Researcher: The target is a cupin type-2 domain-containing protein from Rhodobacterales: MSEEISLPMPIGSTEVLLRMDEVEFPPGAVASRHIHPGDGIRFLTSGKLRIVSDHHEEKATPGHAWFETASSPVRAEASPDHPMTSFVRRMVLPTTFSGKPTINILDEDEAKLPRHQITRSHFDEIVHLDGG

The starting binder is a nanobody: QVQLQESGGGLVQAGGSLRLSCAASRSSEIIFIVNWYRQPPGMQRELVATIRRDGRTNYADSVKGRFTISRDRARNTVYLQMNSLKPEDTGVYYCNAIAFKRRSIDVYQYWGQGTQVTVSS

Folding the sequences together gives this model.
């Protein structure tokens, strides 16, 4: 004699981390060639930033948006002629990165250099993505 | 979607003051940053002041100490208090908002229509 209990199955639950942060560069600061583990959009809010990927270069001024895909290398160079360069960043990340930095600098020697940019986290939320 | 309505521009003598207002409509989008830009006659639009959702502010060097950006959360309105105005401050002032939705990676940008500020010498 046994009793069987049936539980409802979750509908379409994929968990991701949605992050909103901001990066500030002092004049002339460089984010060395690096990757992130998630896709995201960036939006320049102040200053001027040169964004360099393999076969492409963008110059961002306030109002410029650009997308970076997961694991695609980029280098970012802040203008020395502006007192501050900043952008907001919205990323979708694996949940294992909750509360953790994501930048991975690819060149071993450059990874040892001091980093002058400041990252400020504003939203870091695990969400369920469903079919809506 | 966010709609921005600006007010408070006008003609003022050098040394005078004005307060600009940027009223934002209610929306499901979260406003993260509000900026004031200005466009002087015959020149490119330039960032003047920024206020973030957490209250942090930044100013262009040319206005630091004279201008103050602030927020009234109850009225969903951002202000630019402009003191000690100079003829060089003449231009069209634009309110700009950066917003997002909690369940999306998208970032949205919104602009007001602009308000004229003229500072006579």
């Amino acid at each position: 004699m046994s009793e069987e209990i049936s539980l409802p199955m979750p509908i379409g639950s994929t968990e991701v981390l949605l992050r909103m942060d901001e990066v500030e560069f002092p004049p002339g600061a460089v984010a060395s060639r690096h990757i992130h583990p998630g896709d995201g959009i960036r939006f320049l809010t102040s200053g001027k930033l040169r964004i360099v990927s393999d076969h492409h270069e963008e110059k961002a001024t306030p109002g410029h948006a650009w997308f970076e895909t997961a694991s695609s290398p980029v280098r970012a160079e802040a203008s020395p002629d502006h007192p501050m360069t900043s952008f907001v960043r919205r990323m979708v990340l694996p949940t294992t990165f909750s509360g953790k930095p994501t930048i991975n600098i690819l060149d071993e020697d450059e990874a040892k250099l001091p980093r002058h940019q400041i990252t400020r986290s504003h939203f870091d939320e695990i969400v369920h993505l469903d079919g809506g | 979607q966010v709609q921005l309505q600006e007010s408070g521009g006008g003609l003022v003598q050098a040394g005078g003051s004005l307060r600009l207002s940027c009223a934002a409509s209610r929306s499901s989008e979260i406003i993260f940053i509000v900026n004031w830009y200005r466009q002087p006659p015959g020149m490119q639009r330039e960032l003047v002041a920024t206020i973030r959702r957490d209250g942090r502010t930044n100013y262009a060097d040319s206005v630091k100490g004279r201008f103050t950006i602030s927020r009234d959360r109850a009225r969903n309105t951002v202000y630019l208090q402009m003191n000690s105005l100079k003829p060089e401050d003449t231009g069209v002032y634009y309110c700009n908002a950066i917003a997002f939705k909690r369940r999306s990676i998208d970032v949205y940008q919104y602009w007001g229509q602009g308000t004229q500020v003229t500072v006579s010498s």

Numbering is sequential along each chain, with no antibody scheme. Where does the nanobody sit?

Modeller: On the target's strands, covering hydrophobic F43, V88 and F123 and charged E22, R90 and E125. Every structure and outcome here is computed by prediction, not measured.

Researcher: Does I105Y, in CDR3, compromise recognition of the target?

Modeller: Yes, predicted recognition suffers. Isoleucine packs on target V92. Tyrosine keeps that, adds L18 and the L7–P10 stretch, and hydrogen-bonds to that stretch's backbone. These richer contacts don't explain the loss.

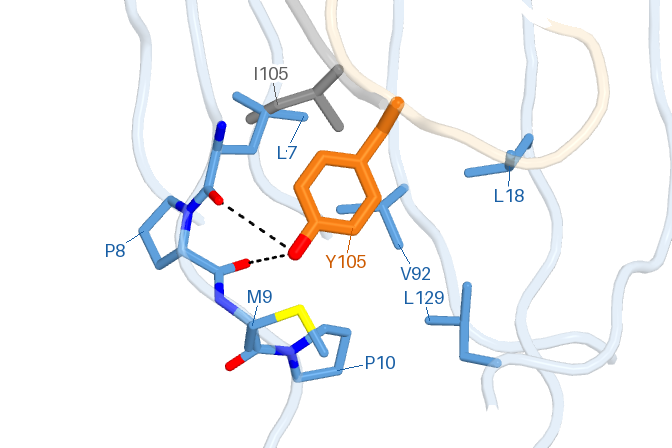
I105Y near target L7–P10, L18 and V92, with the old side chain gray, the new one orange and the target blue. Here and below, any dashes link polar atoms that lie close in one sampled model; only those that persist from model to model count as bonds in the text.

Researcher: Tell me if F32W, in CDR1, compromises binding.

Modeller: Yes, predicted binding weakens. Phenylalanine lies against target M20, V88 and H122. Tryptophan keeps the first two, reaches R89 and R90, and hydrogen-bonds to H122. The larger ring may fit less comfortably.

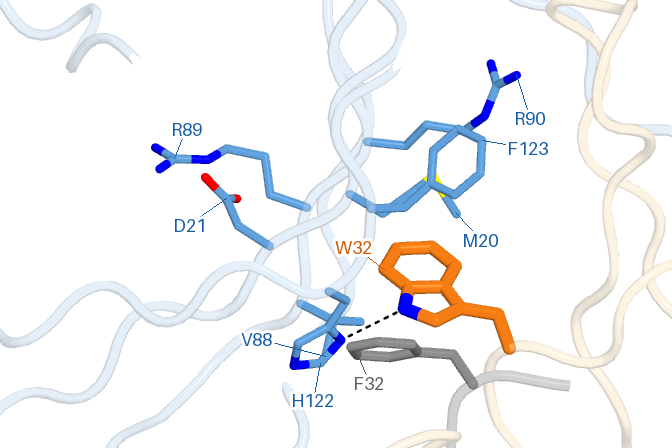
F32W among target M20, V88, R89, R90 and H122.

Researcher: With D54T+R103I, is the complex more or less stable?

Modeller: Less stable, in the model. Position 54 in CDR2 only grazes target H122 either way. In CDR3, isoleucine trades arginine's hydrogen bond to the target H128 backbone for packing on V127. That may be the cost, but neither mutation is isolated.

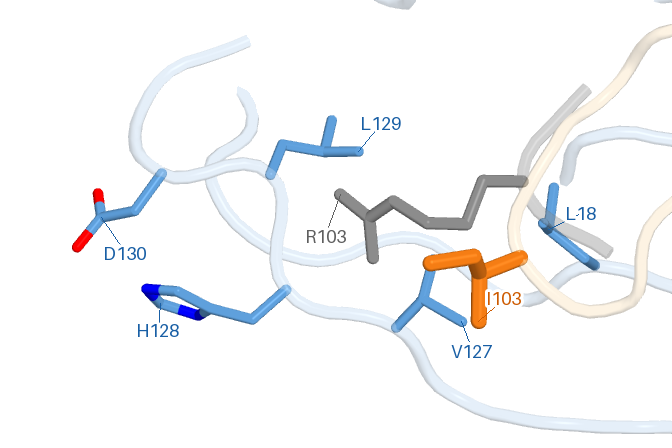
R103I beside target V127 and H128.

Researcher: Does the I98V variant bind more tightly or more loosely than the parent sequence?

Modeller: Neither; predicted binding is about the same. Both CDR3 side chains rest on target F43, so the extra carbon seems dispensable. The parent sequence keeps isoleucine.

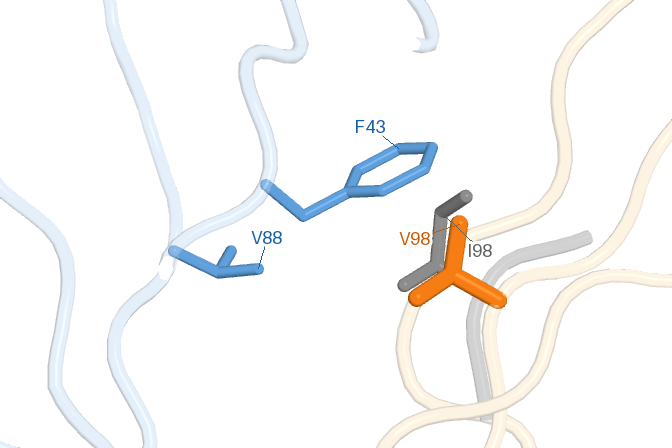
I98V with target F43 and V88.

Researcher: Does the F100G variant bind less well?

Modeller: Yes, far less well by prediction. This CDR3 ring contacts target M20, R90 and F123, and with glycine the model finds no reliable placement for the binder. Glycine probably leaves a hydrophobic gap and loosens the loop.

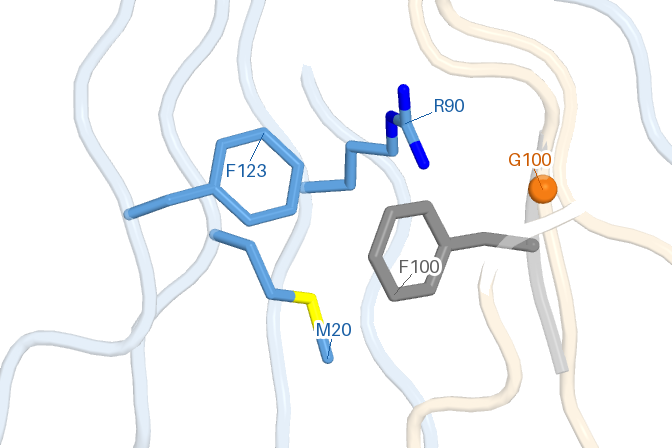
F100G with target M20, R90 and F123.

Researcher: Does R53Y+Q109N make the binder bind better?

Modeller: Yes, predicted binding goes up, and this becomes the parent sequence. Position 53 in CDR2 stays on target F123, and 109 in CDR3 on F43. Binder Y37 gains a hydrogen bond to the target T45 backbone, and binder I98 reaches target V88. An aromatic partner may suit F123, or the shorter amide may allow closer seating; the credit can't be divided.

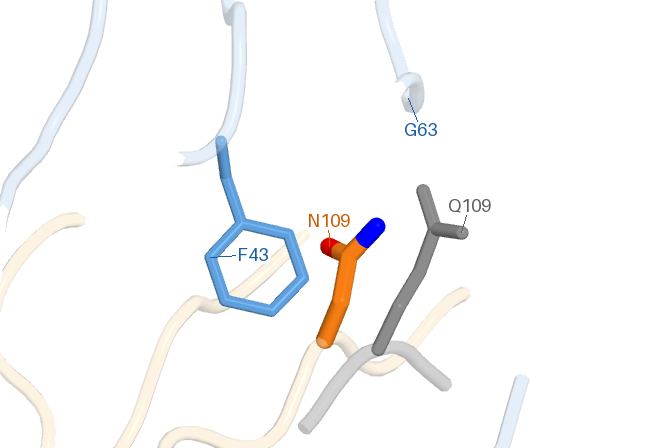
Q109N near target F43 and G63.

Researcher: Does F32Y+V107Y compromise recognition?

Modeller: Yes, severely: the prediction no longer settles on a trustworthy complex. Binder F32 sits among target M20, D21, V88, H122 and F123, and V107 in CDR3 against target I41, F43 and R90. A buried hydroxyl at the first or added bulk at the second could be responsible.

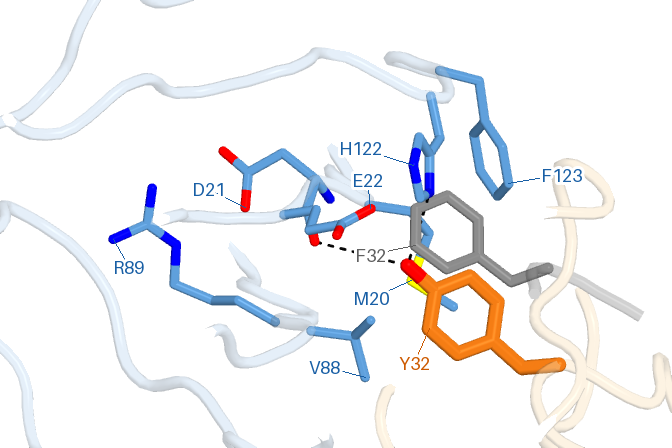
F32Y amid target M20, D21, V88, H122 and F123.

Researcher: Tell me if Y53S+I105L compromises binding.

Modeller: Yes, binding is predicted to fall. Serine gives up the contact with target F123, while leucine adds target M9 and L18 to L7 and V92. Binder F32 also leaves target H122, and binder V107 leaves target I41 and F43. The missing ring is a plausible cause, though leucine may contribute.

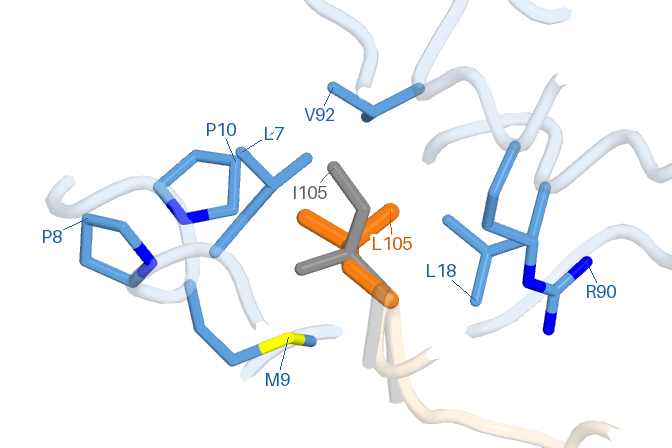
I105L near target L7, M9, L18 and V92.

Researcher: Would N109K leave the complex more or less stable?

Modeller: Less stable, as modelled. Lysine still touches target F43, but despite new contacts elsewhere, the binder loses Y37's bond to target T45 and I98's packing on target V88. Both arrived with the variant carrying asparagine, hinting that a short side chain helps seat the binder.

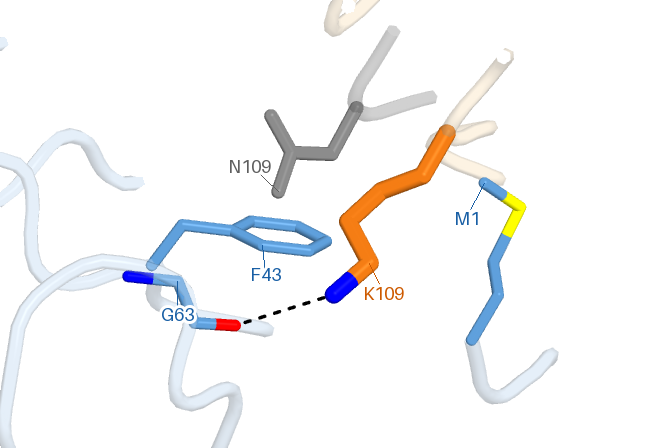
N109K with target M1, F43 and G63.

Researcher: Is I30V+Y53F tighter or looser than the parent sequence?

Modeller: Neither; predicted affinity holds, and the parent sequence stays. Position 30 in CDR1 and position 53 both remain on target F123, although binder R102 loses its salt bridge to target E125. The tyrosine hydroxyl appears unnecessary.

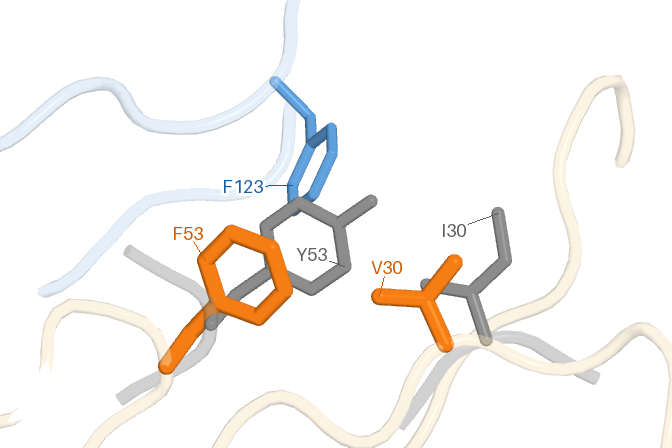
Y53F and I30V around target F123.

Researcher: Does R52P+F100L bind less well?

Modeller: Yes, the model expects weaker binding. Proline in CDR2 touches target V88 but forfeits arginine's salt bridges to E22 and E24. Leucine keeps target R90 but loses M20 and F123. The binder shifts, taking its F32 off target H122 and F123. Either mutation could account for that.

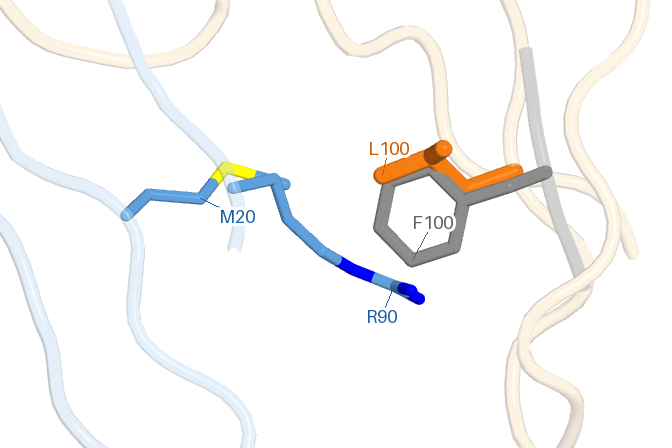
F100L with target M20 and R90, the old binder laid onto the new pose.

Researcher: Does D106E, in CDR3, improve binding?

Modeller: Yes, predicted binding rises, so E106 enters the parent sequence. Its packing moves from target E4 to S6, and binder R103 gains a salt bridge to target E125. The negative charge remains near target E4, but the longer side chain may accommodate it better.

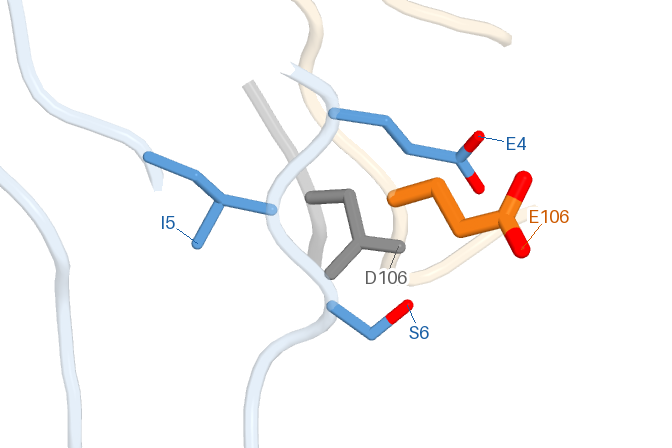
D106E beside target E4, I5 and S6.

Researcher: Does D54L+N58L compromise recognition?

Modeller: Yes, predicted recognition drops sharply. These CDR2 positions go from brushing target H122 and M84 to packing on them. However, binder R56 loses its hydrogen bond to target H122, and binder I98 leaves target F43. The polar originals may support the loop's shape.

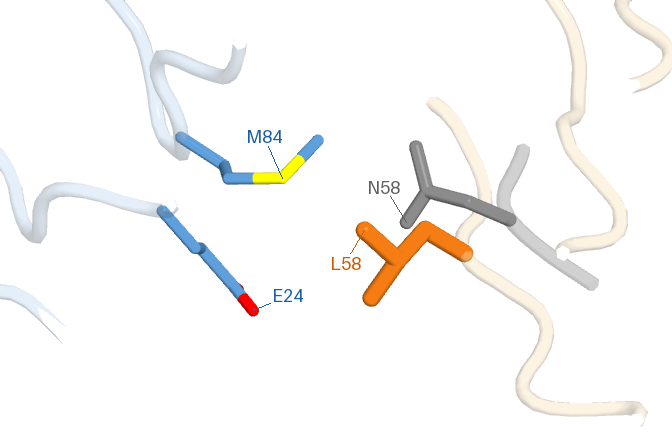
N58L near target E24 and M84.

Researcher: Tell me if I98W+V107Y compromises binding.

Modeller: Yes, heavily, by prediction. Tryptophan keeps target F43 but swaps V88 for A65. Tyrosine moves from target F43 and R90 to I41 and F67, losing the backbone pairing with I5. The binder shifts, and its F32 leaves target D21, H122 and F123. Crowding is a likely cause. V107Y has now featured in two large losses, though never alone.

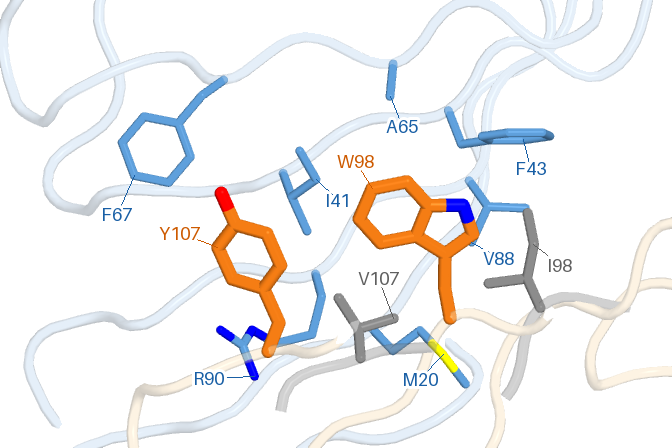
V107Y and I98W with target I41, F43, A65, F67, V88 and R90.

Researcher: With E29L+E106H, is the complex more or less stable?

Modeller: More stable in the prediction, so both are carried forward. Position 29 in CDR1 makes no lasting target contact either way. Histidine removes the like charge beside target E4 and hydrogen-bonds to E4 and S6. That is the more visible explanation, but E29L could act indirectly.

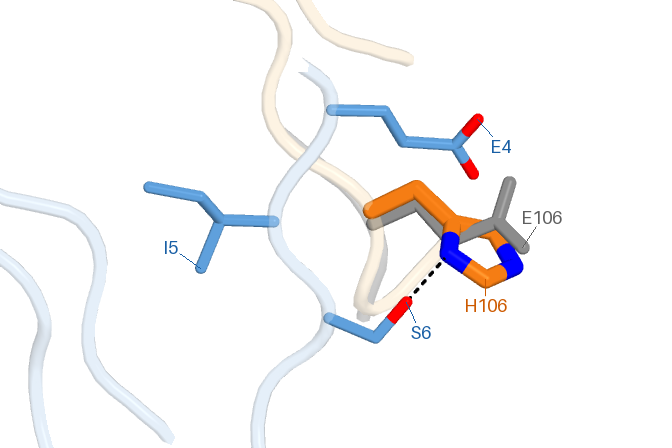
E106H with target E4, I5 and S6.

Researcher: Which design is best overall?

Modeller: That variant, E29L+R53Y+D106H+Q109N relative to the start. Its predicted binding is far better, with a confidently modelled interface: QVQLQESGGGLVQAGGSLRLSCAASRSSLIIFIVNWYRQPPGMQRELVATIRYDGRTNYADSVKGRFTISRDRARNTVYLQMNSLKPEDTGVYYCNAIAFKRRSIHVYNYWGQGTQVTVSS

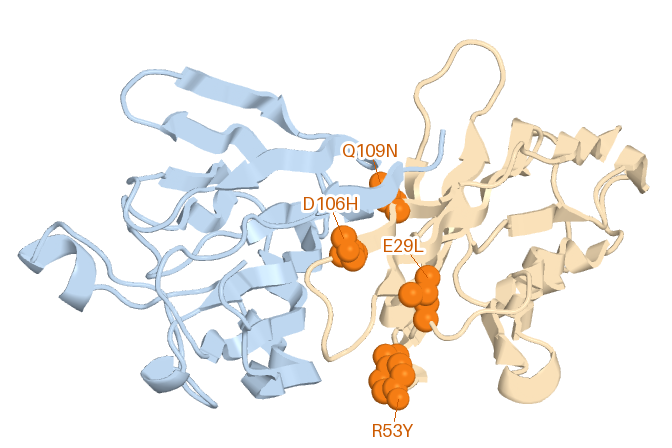
The whole final complex, target pale blue and binder pale orange, with side chains that differ from the start as orange spheres.

Researcher: What does this target want from a binder?

Modeller: The predictions favor phenylalanine at binder 32 and 100, against the target's M20 and F123 patch, with tyrosine or phenylalanine at 53 beside them. Around target F43, they favor compact side chains: isoleucine or valine at 98, valine at 107 and asparagine at 109. CDR3 also hydrogen-bonds along the target's N-terminal backbone and to R90, with isoleucine preferred at 105.

The best design pairs its R52 and R56 with target E22, its R103 with target E125, and histidine rather than an acid at 106 with target E4. The predictions argue against tryptophan at 32, glycine at 100, tyrosine at 105, lysine at 109, bulky rings at 98 and 107 together, and leucines at 54 and 58 together. Extra contacts alone are a poor guide here.